# Design review: a nanobody against a Pasteurellaceae autotransporter

The nanobody covered a patch of beta strands and adjoining loops, largely polar and charged but with a few hydrophobic side chains. This surface belongs to an autotransporter outer membrane beta-barrel domain-containing protein from Pasteurellaceae, of which the sequence below may be one domain.

Target sequence: MHAESGQLVLKQGSLTVANIILGEKSELMFASDYELNGKFTHQGKFTFAHHEPTPVFKNVTINEDYQGHNGTLHLSADFNGTTNPTDTLFIRGNATGKTRVAIHHIGADAENAVNGVKIIETNTSTDNAFV

Starting nanobody (VHH): QVQLQESGGGLVQAGGSLRLSCAASGRVSGILDWGWYRQAPGKERELVATINRYDRPYYADSVRGRFTIARDNAKNTVYLQMNSLNPEDTAVYYCNAMQRNPESGRASMYWGQGTQVTVSS

In silico complex, binder last:
């Protein structure tokens, strides 16, 4: 699959293809938990949908390798000091390249951010794969 | 924490079969998403098979039709039935599991230490 431009909204399920390529002018938006079966190449915008007034945090899994080509990854987190729920990206294969990460803090208080909460987990990752 | 322990590896002749098991212990709080990955000498770790919380399997092309992943939720165990083995299947096989905390929505990923599978010609 190769997305050249525009927005694709993914609702509950999985996508199985040999290669998933997200081009520079395209956005892949996840409205729920989702599973990607195939190798992922990211140049565009990878977005966990933000939901109000009741946030829904999502887990998205890439079962094979991930290659960043300066795409962006947009996730939400609620650093409430107790449960600290977040969107989470799992990459069960090897992560390489570069991806810019933007975290949307739910609530007014970014000053209460908690160290050590993992938002992206990989099998292996090159240095600076996520910045 | 969750600990994963693989078993069932060993030496087998080409054309033979082997069944791997991986059991989860510790703070298992729900239905796990499971995976098997393998690493041959000098190669990167690669996907073999996964089975998600909805019991939907996924297989790498190199093993499709020969390997079957299955799980036993009561025992917190995943299995890999490997049939028609060939020398290219020789590798250390790693179990992987992901667990979601239902209150926070936060998930964690765990790896086993691996079990050796050697397929002789």
């Amino acid at each position: 699959m190769h997305a050249e431009s525009g927005q694709l909204v993914l609702k509950q399920g999985s996508l199985t293809v040999a290669n998933i390529i997200l081009g520079e002018k395209s956005e892949l938006m996840f409205a729920s938990d989702y599973e990607l079966n195939g190798k992922f190449t990211h140049q565009g915008k990878f977005t966990f949908a933000h939901h109000e007034p009741t946030p829904v945090f999502k887990n998205v899994t890439i079962n094979e390798d991930y290659q960043g080509h300066n795409g962006t990854l947009h996730l939400s987190a609620d650093f409430n000091g107790t449960t600290n729920p977040t969107d989470t990206l799992f990459i069960r294969g090897n992560a390489t390249g570069k991806t810019r990460v933007a975290i949307h803090h739910i609530g007014a208080d970014a000053e209460n951010a908690v160290n050590g909460v993992k938002i992206i987990e990989t099998n292996t990752s090159t240095d600076n794969a996520f910045v | 924490q969750v600990q994963l322990q693989e078993s069932g590896g060993g030496l087998v002749q080409a054309g033979g079969s082997l069944r791997l098991s991986c059991a989860a212990s510790g703070r298992v709080s729900g239905i796990l998403d499971w995976g098997w990955y393998r690493q041959a000498p000098g190669k990167e770790r690669e996907l073999v098979a996964t089975i998600n919380r909805y019991d939907r399997p996924y297989y790498a092309d190199s093993v499709r039709g020969r390997f079957t992943i299955a799980r036993d939720n009561a025992k917190n165990t995943v299995y890999l039935q490997m049939n028609s083995l060939n020398p290219e299947d020789t590798a250390v096989y790693y179990c992987n599991a992901m667990q979601r905390n239902p209150e926070s929505g936060r998930a964690s990923m765990y790896w086993g230490q691996g079990t050796q599978v050697t397929v002789s010609s």

However plausible, all structures and binding effects here were computed rather than measured. Numbering runs sequentially along each chain, with no antibody scheme. Mutated residues always belong to the binder.

## Variant 1: Y58D, R106H

In CDR2, Y58 lay against target T16 and N37 and hydrogen-bonded to E64. In CDR3, R106 grazed target T83, N84 and V117. Applied to this binder, the pair was predicted to be highly detrimental. No reliable pose emerged, possibly because aspartate removed a ring and put negative charge near target E64.

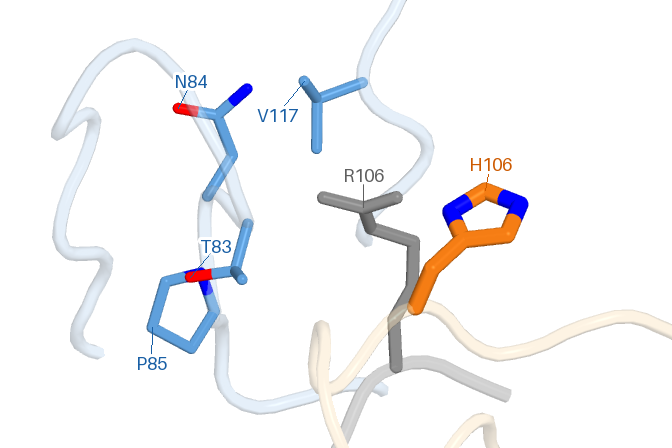
R106H overlaid on the baseline pose, with the old side chain gray, the new one orange and target T83, N84, P85 and V117 blue. Only one of the repeated predictions is pictured each time, with dashes for its possible hydrogen bonds; the description keeps to bonds found in a majority of the models.

## Variant 2: M98P, S104T, M109E

Within CDR3, M98 contacted target T61, F90 and R92, S104 met target T83, and M109 covered target F90, E121 and T122. Predicted affinity worsened sharply. The complex could not be modelled reliably; proline may have distorted the backbone, or target E121 repelled the glutamate.

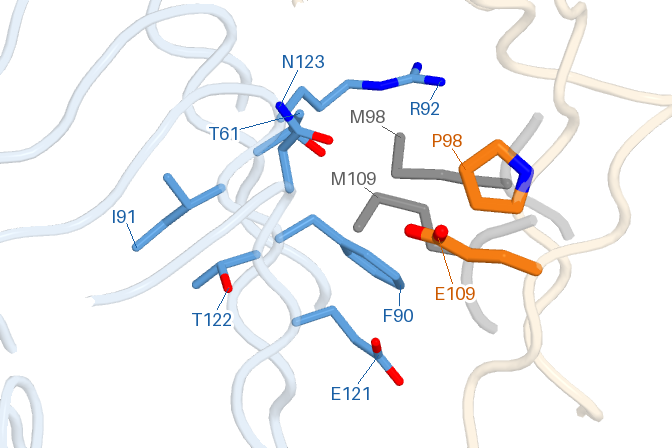
M109E and M98P with target T61, F90, R92 and E121.

## Variant 3: G35V, Y54R, Y58Q, R106L

G35 in CDR1 skimmed target R92, Y54 in CDR2 had no stable partner, and Y58 and R106 had their starting contacts. The computed binding outlook was strongly negative. No dependable pose remained to show why, though losing the ring at 58 may have contributed.

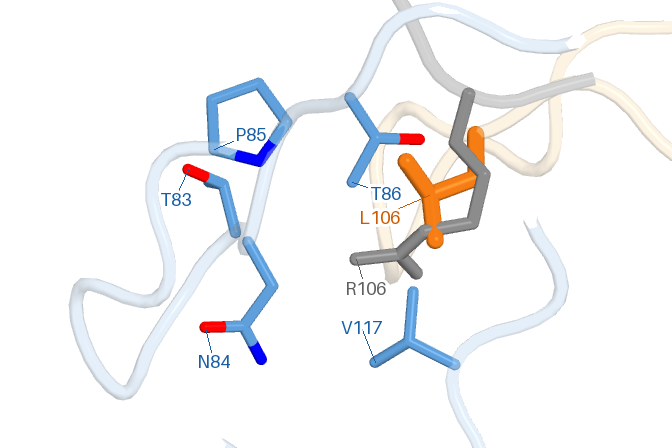
R106L overlaid on the baseline pose near target T83, N84 and V117.

## Variant 4: R106M, M109H

R106 sat loosely by the target's T83 loop, and M109 rested on target F90, E121 and T122. The variant was flagged as probably looser than the baseline in the prediction. M106 settled against target V117, while H109 kept target F90 and E121 but lost T122. Binder Y37 also lost its hydrogen bond to the target's N63 backbone. These losses may have outweighed contacts gained elsewhere.

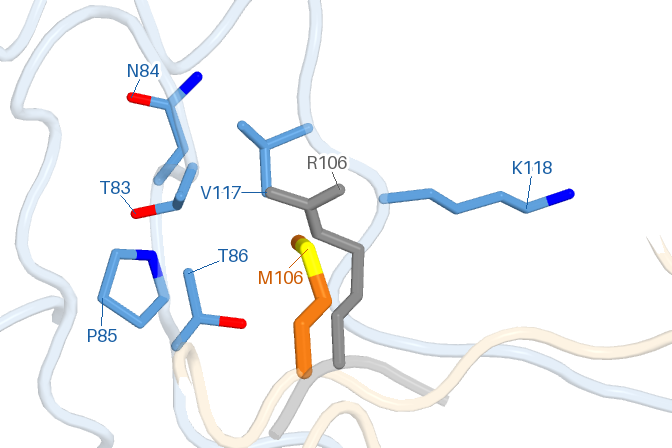
R106M with target T83, N84, V117 and K118.

## Variant 5: R100S, R106L, M109K

R100 in CDR3 formed a salt bridge with target D33, R106 was peripheral, and M109 covered target F90. Computationally, this binder compared very unfavorably with the baseline. It had no credible pose, perhaps because lysine suited the aromatic surface poorly.

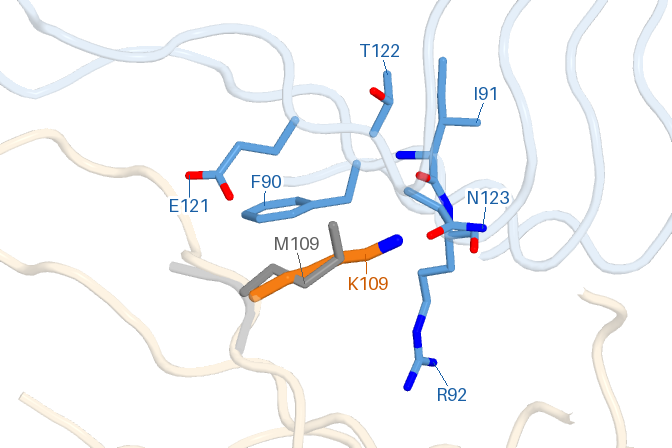
M109K overlaid on the baseline pose near target F90, E121 and T122.

## Variant 6: R100H, R106Y

R100 paired with target D33, while R106 only brushed the target's T83 loop. Together, the mutations were predicted to benefit binding, and both entered the baseline. H100 gave up the salt bridge, but Y106 hydrogen-bonded to the backbone of target T83 and N84 and leaned on P85. Tyrosine's ring and hydroxyl plausibly suited this loop, although neither mutation was tested alone.

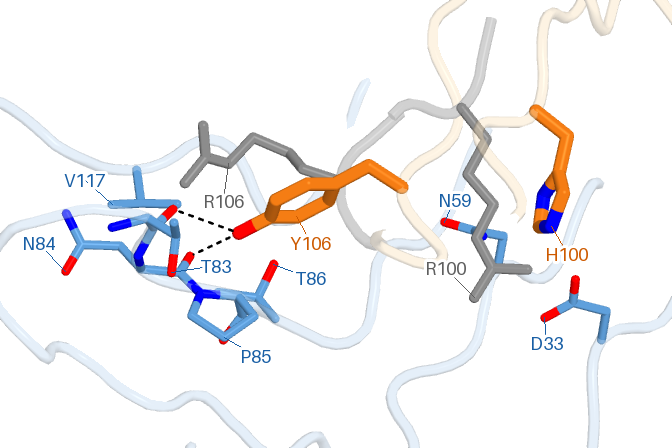
R106Y and R100H with target D33, N59, T83, N84 and P85.

## Variant 7: T50N, M98P, H100Q, Y106I

T50 in CDR2 touched target N63, M98 met target F90 and R92, H100 grazed target D33 and N59, and Y106 held the target's T83 loop. Modelled affinity fell steeply. No trustworthy pose resulted; proline's rigidity and the missing tyrosine hydroxyl were both possible causes.

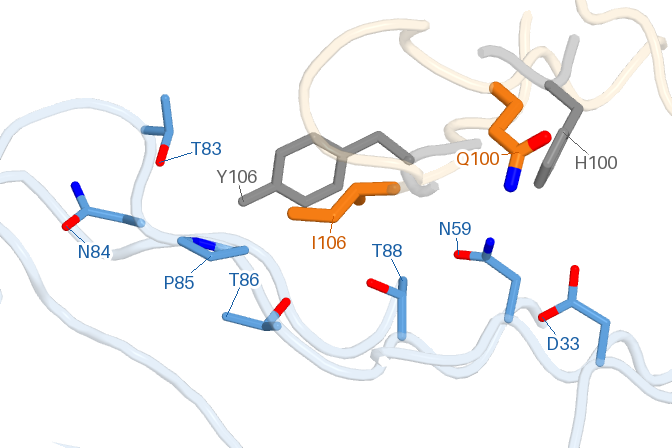
Y106I and H100Q overlaid on the baseline pose near target D33, N59, T83 and P85.

## Variant 8: D33W, Y58N, M98Q

Binder D33 in CDR1 sat near the like-charged target E35. Y58 covered target T16 and N37 and bonded to G38 and E64, while M98 met target F90 and R92. The predicted outlook was decidedly negative. The binder's placement became uncertain, perhaps because polar amides replaced two packing side chains.

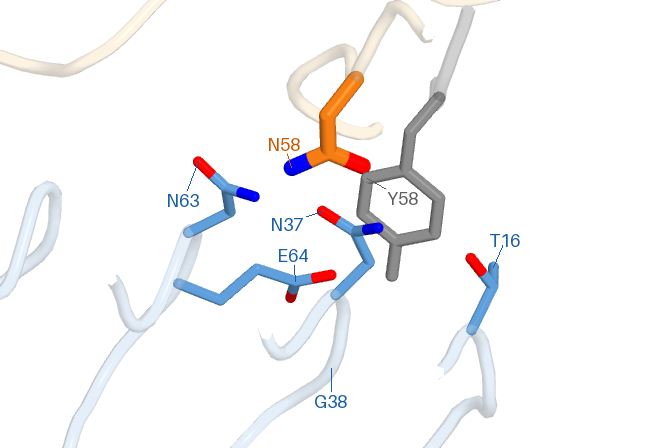
Y58N with target T16, N37, G38 and E64.

## Variant 9: T50Q, N52Y, Y106H, M109V

T50 touched target N63, and N52 in CDR2 hydrogen-bonded to target E35. Y106 held the target's T83 loop, and M109 contacted target F90, R92 and E121. The prediction flagged this set as probably much looser than the baseline. No pose was convincing; CDR2 may have become crowded, or valine fallen short.

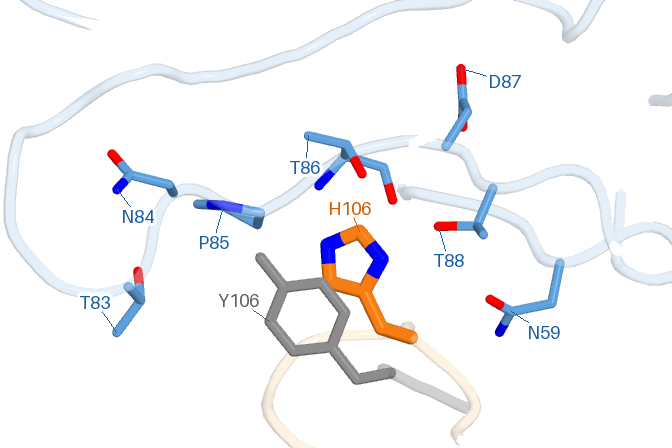
Y106H overlaid on the baseline pose near target T83, N84 and P85.

## Variant 10: N96Y, A107N

In CDR3, N96 hydrogen-bonded to target R92, and A107 fitted against target N59 and F90. Computationally, the variant bound far less favorably than the baseline. It lacked a reliable pose, suggesting that one or both sites had little room for growth.

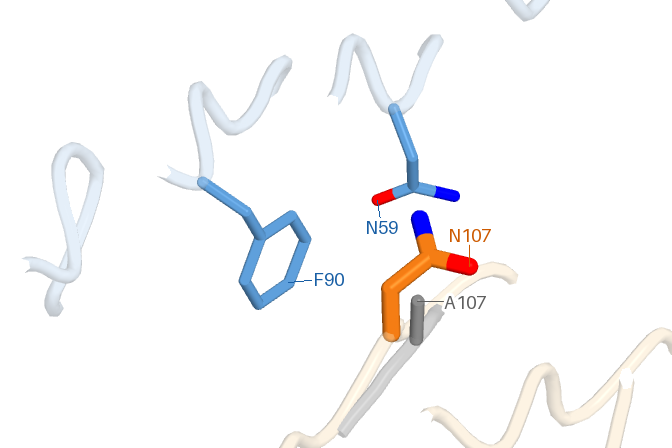
A107N overlaid on the baseline pose near target N59 and F90.

## Variant 11: Y54R, Y58W

Y54 just reached target Q12, while Y58 engaged target T16, N37, G38 and E64. These mutations were predicted to harm binding severely. No clear pose emerged; tryptophan may have been too bulky, though Y54R could equally have been responsible.

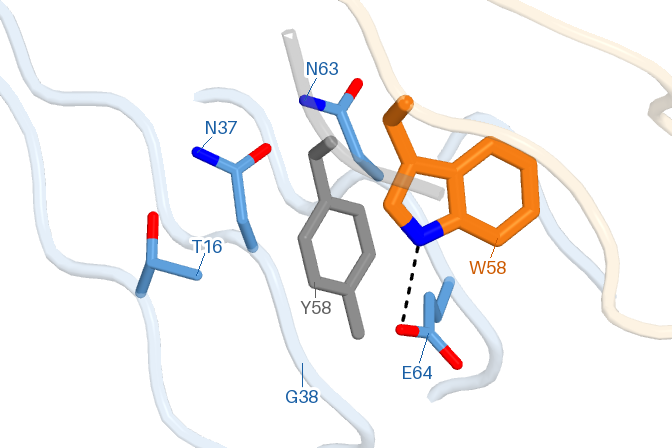
Y58W with target T16, N37, G38 and E64.

## Variant 12: M98L, P102R, E103A

M98 rested on target F90 and R92, whereas P102 and E103 in CDR3 made no lasting contact. Predicted affinity improved, and all three mutations were carried forward. L98 reached target T61 as well as F90 and R92, and A103 stayed free. Binder R102 and R53 formed salt bridges with target D33, although Y106 lost some loop contacts. Better hydrophobic fit and charge pairing may both have helped.

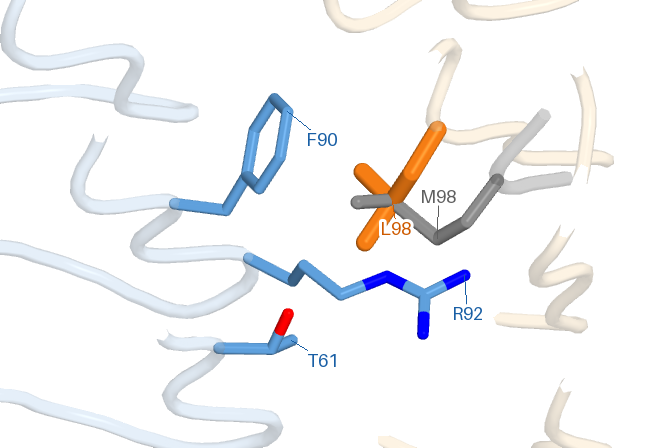
M98L with target T61, F90 and R92.

## Variant 13: S104T, M109T

S104 now had no regular partner, while M109 spanned target F90, R92, E121 and T122. The modelled binding outlook was very poor. The pose was unresolved, possibly because threonine was too short and polar to replace methionine.

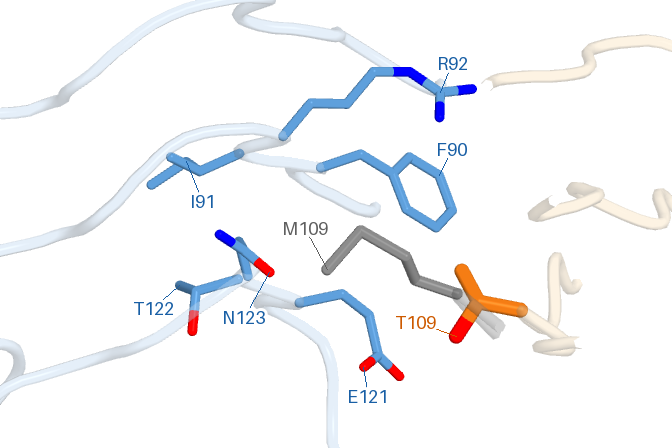
M109T with target F90, R92, E121 and T122.

## Variant 14: H100R, S104T, M109T

H100 touched and hydrogen-bonded to target N59, S104 was free, and M109 lay across the target's F90 patch. This combination was flagged as probably far looser in the prediction. It gave no dependable pose, but S104T and M109T had already done that, leaving the effect of H100R unknown.

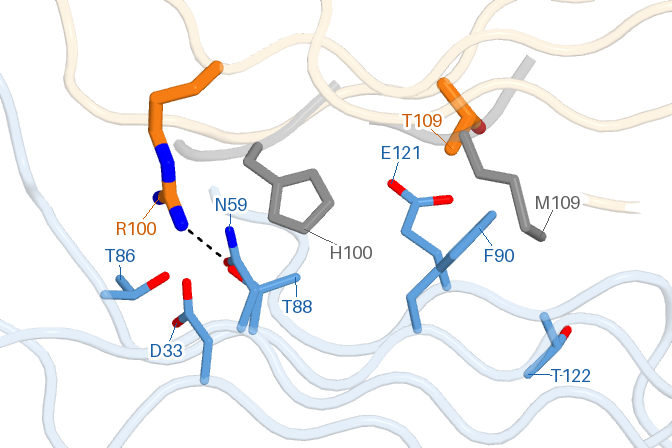
M109T and H100R with target D33, N59, F90 and E121.

## Variant 15: L98R, H100R, S108G

L98 sat on target T61, F90 and R92, H100 bonded to target N59, and S108 in CDR3 skimmed target F90 and E121. Computed binding compared very unfavorably with the baseline. No credible complex formed; arginine at 98 may have been repelled by target R92.

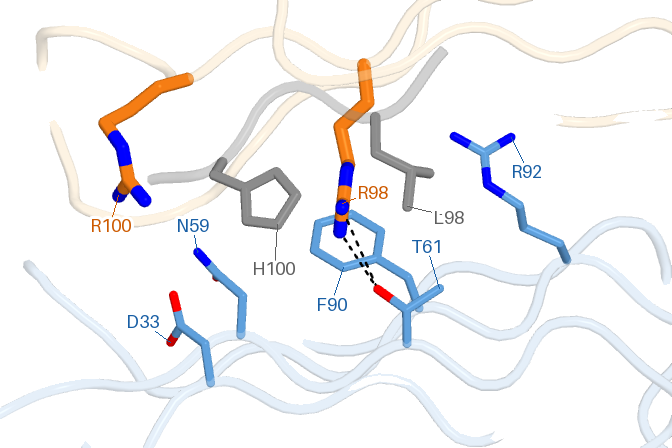
L98R and H100R with target N59, T61, F90 and R92.

## Variant 16: L32F, R53S, Y58F, S108G

L32 in CDR1 had no stable contact, and R53 in CDR2 paired with target D33. Y58 covered target T16 and N37 and bonded to E64, while S108 grazed target F90 and E121. The set was predicted to benefit binding and joined the baseline.

F32 gained packing against target N59 and F90, and binder D33 formed a salt bridge with target R92. F58 kept target T16 and N37 without the hydrogen bond, S53 lost the salt bridge, and G108 stayed marginal. The new CDR1 contacts plausibly outweighed the losses, though no mutation was isolated.

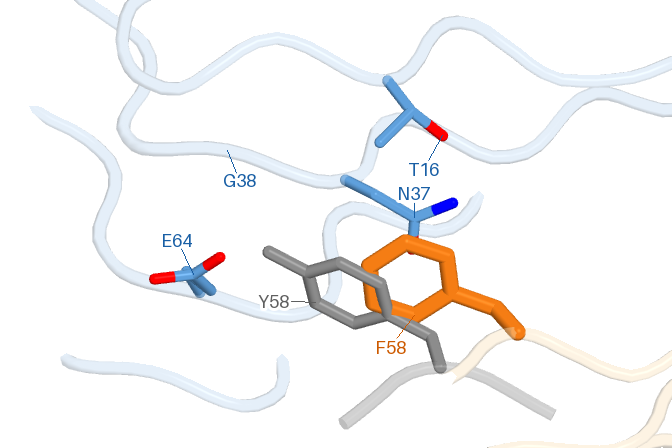
Y58F with target T16, N37, G38 and E64.

## Variant 17: F32S, F58E, A97D, H100K

F32 met target N59 and F90, and F58 covered target T16 and N37. A97 in CDR3 brushed target R92, and H100 engaged target N59 and T88. Expected affinity worsened greatly. The binder adopted a different pose, with K100 against target V101 and I103 and the other three residues disengaged. Losing both rings may have undone the original fit.

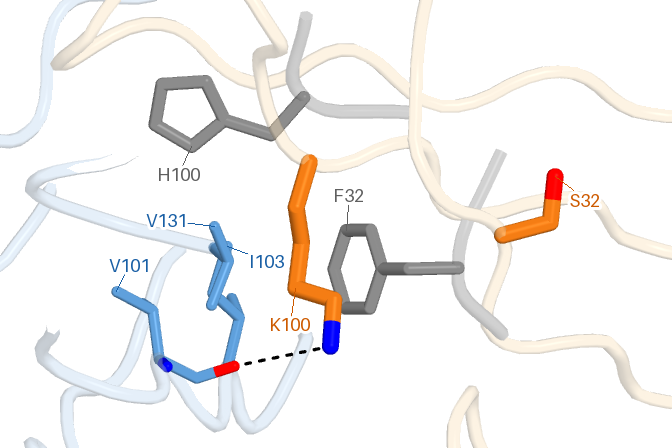
H100K and F32S, with the old binder overlaid on the new pose, and target V101, I103 and V131.

## Variant 18: D33S, R102K, G105A

Binder D33 paired with target R92. R102 hydrogen-bonded to target N59 and the F57 and T86 backbones, and G105 in CDR3 shared a backbone hydrogen bond with target T83. The predicted outlook was negative. S33 still hydrogen-bonded to target R92 without the charge pairing, K102 merely grazed target T83, and A105 exchanged its hydrogen bond for packing. Lysine probably could not reproduce arginine's branched bonding network.

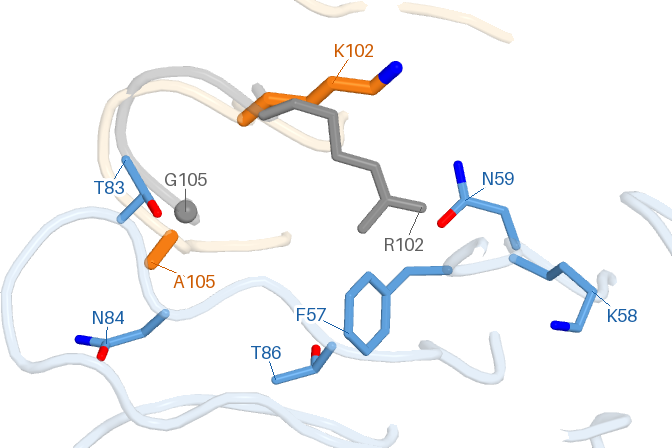
R102K and G105A with target F57, N59, T83, N84 and T86.

## The resulting design and what the target favors

Variant 16 was the best overall, carrying L32F, R53S, Y58F, M98L, R100H, P102R, E103A, R106Y and S108G. It was predicted to bind far better than the starting nanobody, with moderate confidence in the interface.

Final sequence: QVQLQESGGGLVQAGGSLRLSCAASGRVSGIFDWGWYRQAPGKERELVATINSYDRPFYADSVRGRFTIARDNAKNTVYLQMNSLNPEDTAVYYCNALQHNRASGYAGMYWGQGTQVTVSS

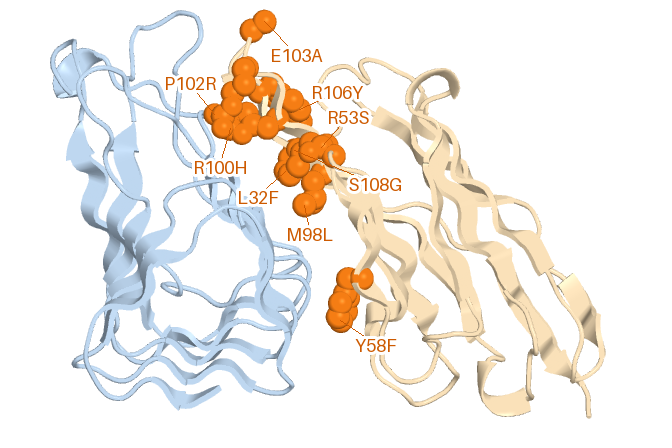
The final complex, with the target pale blue, the binder pale orange and side chains changed from the start shown as orange spheres.

Because mutations always came in groups, preferences at single positions remain inferences. The predictions favored hydrophobic cover around target F90 and R92, supplied by binder F32, L98, a small A107 and a long M109. Binder D33 and N96 gave target R92 polar partners, and binder N52 bonded to target E35. Framework Y37, L47 and W111 met target N63, E64 and N123, respectively.

They also favored phenylalanine or tyrosine at binder 58, over target T16 and N37, and hydrogen bonding from binder H100 and R102 around target N59. Binder Y106 arrived with a gain, but its loop contacts were no longer prominent in the final model.

The predictions argued against proline, polar or charged residues at binder 98, acids or amides at 58, and enlarging 96 and 107 together. Every variant that replaced binder M109 was predicted to bind worse.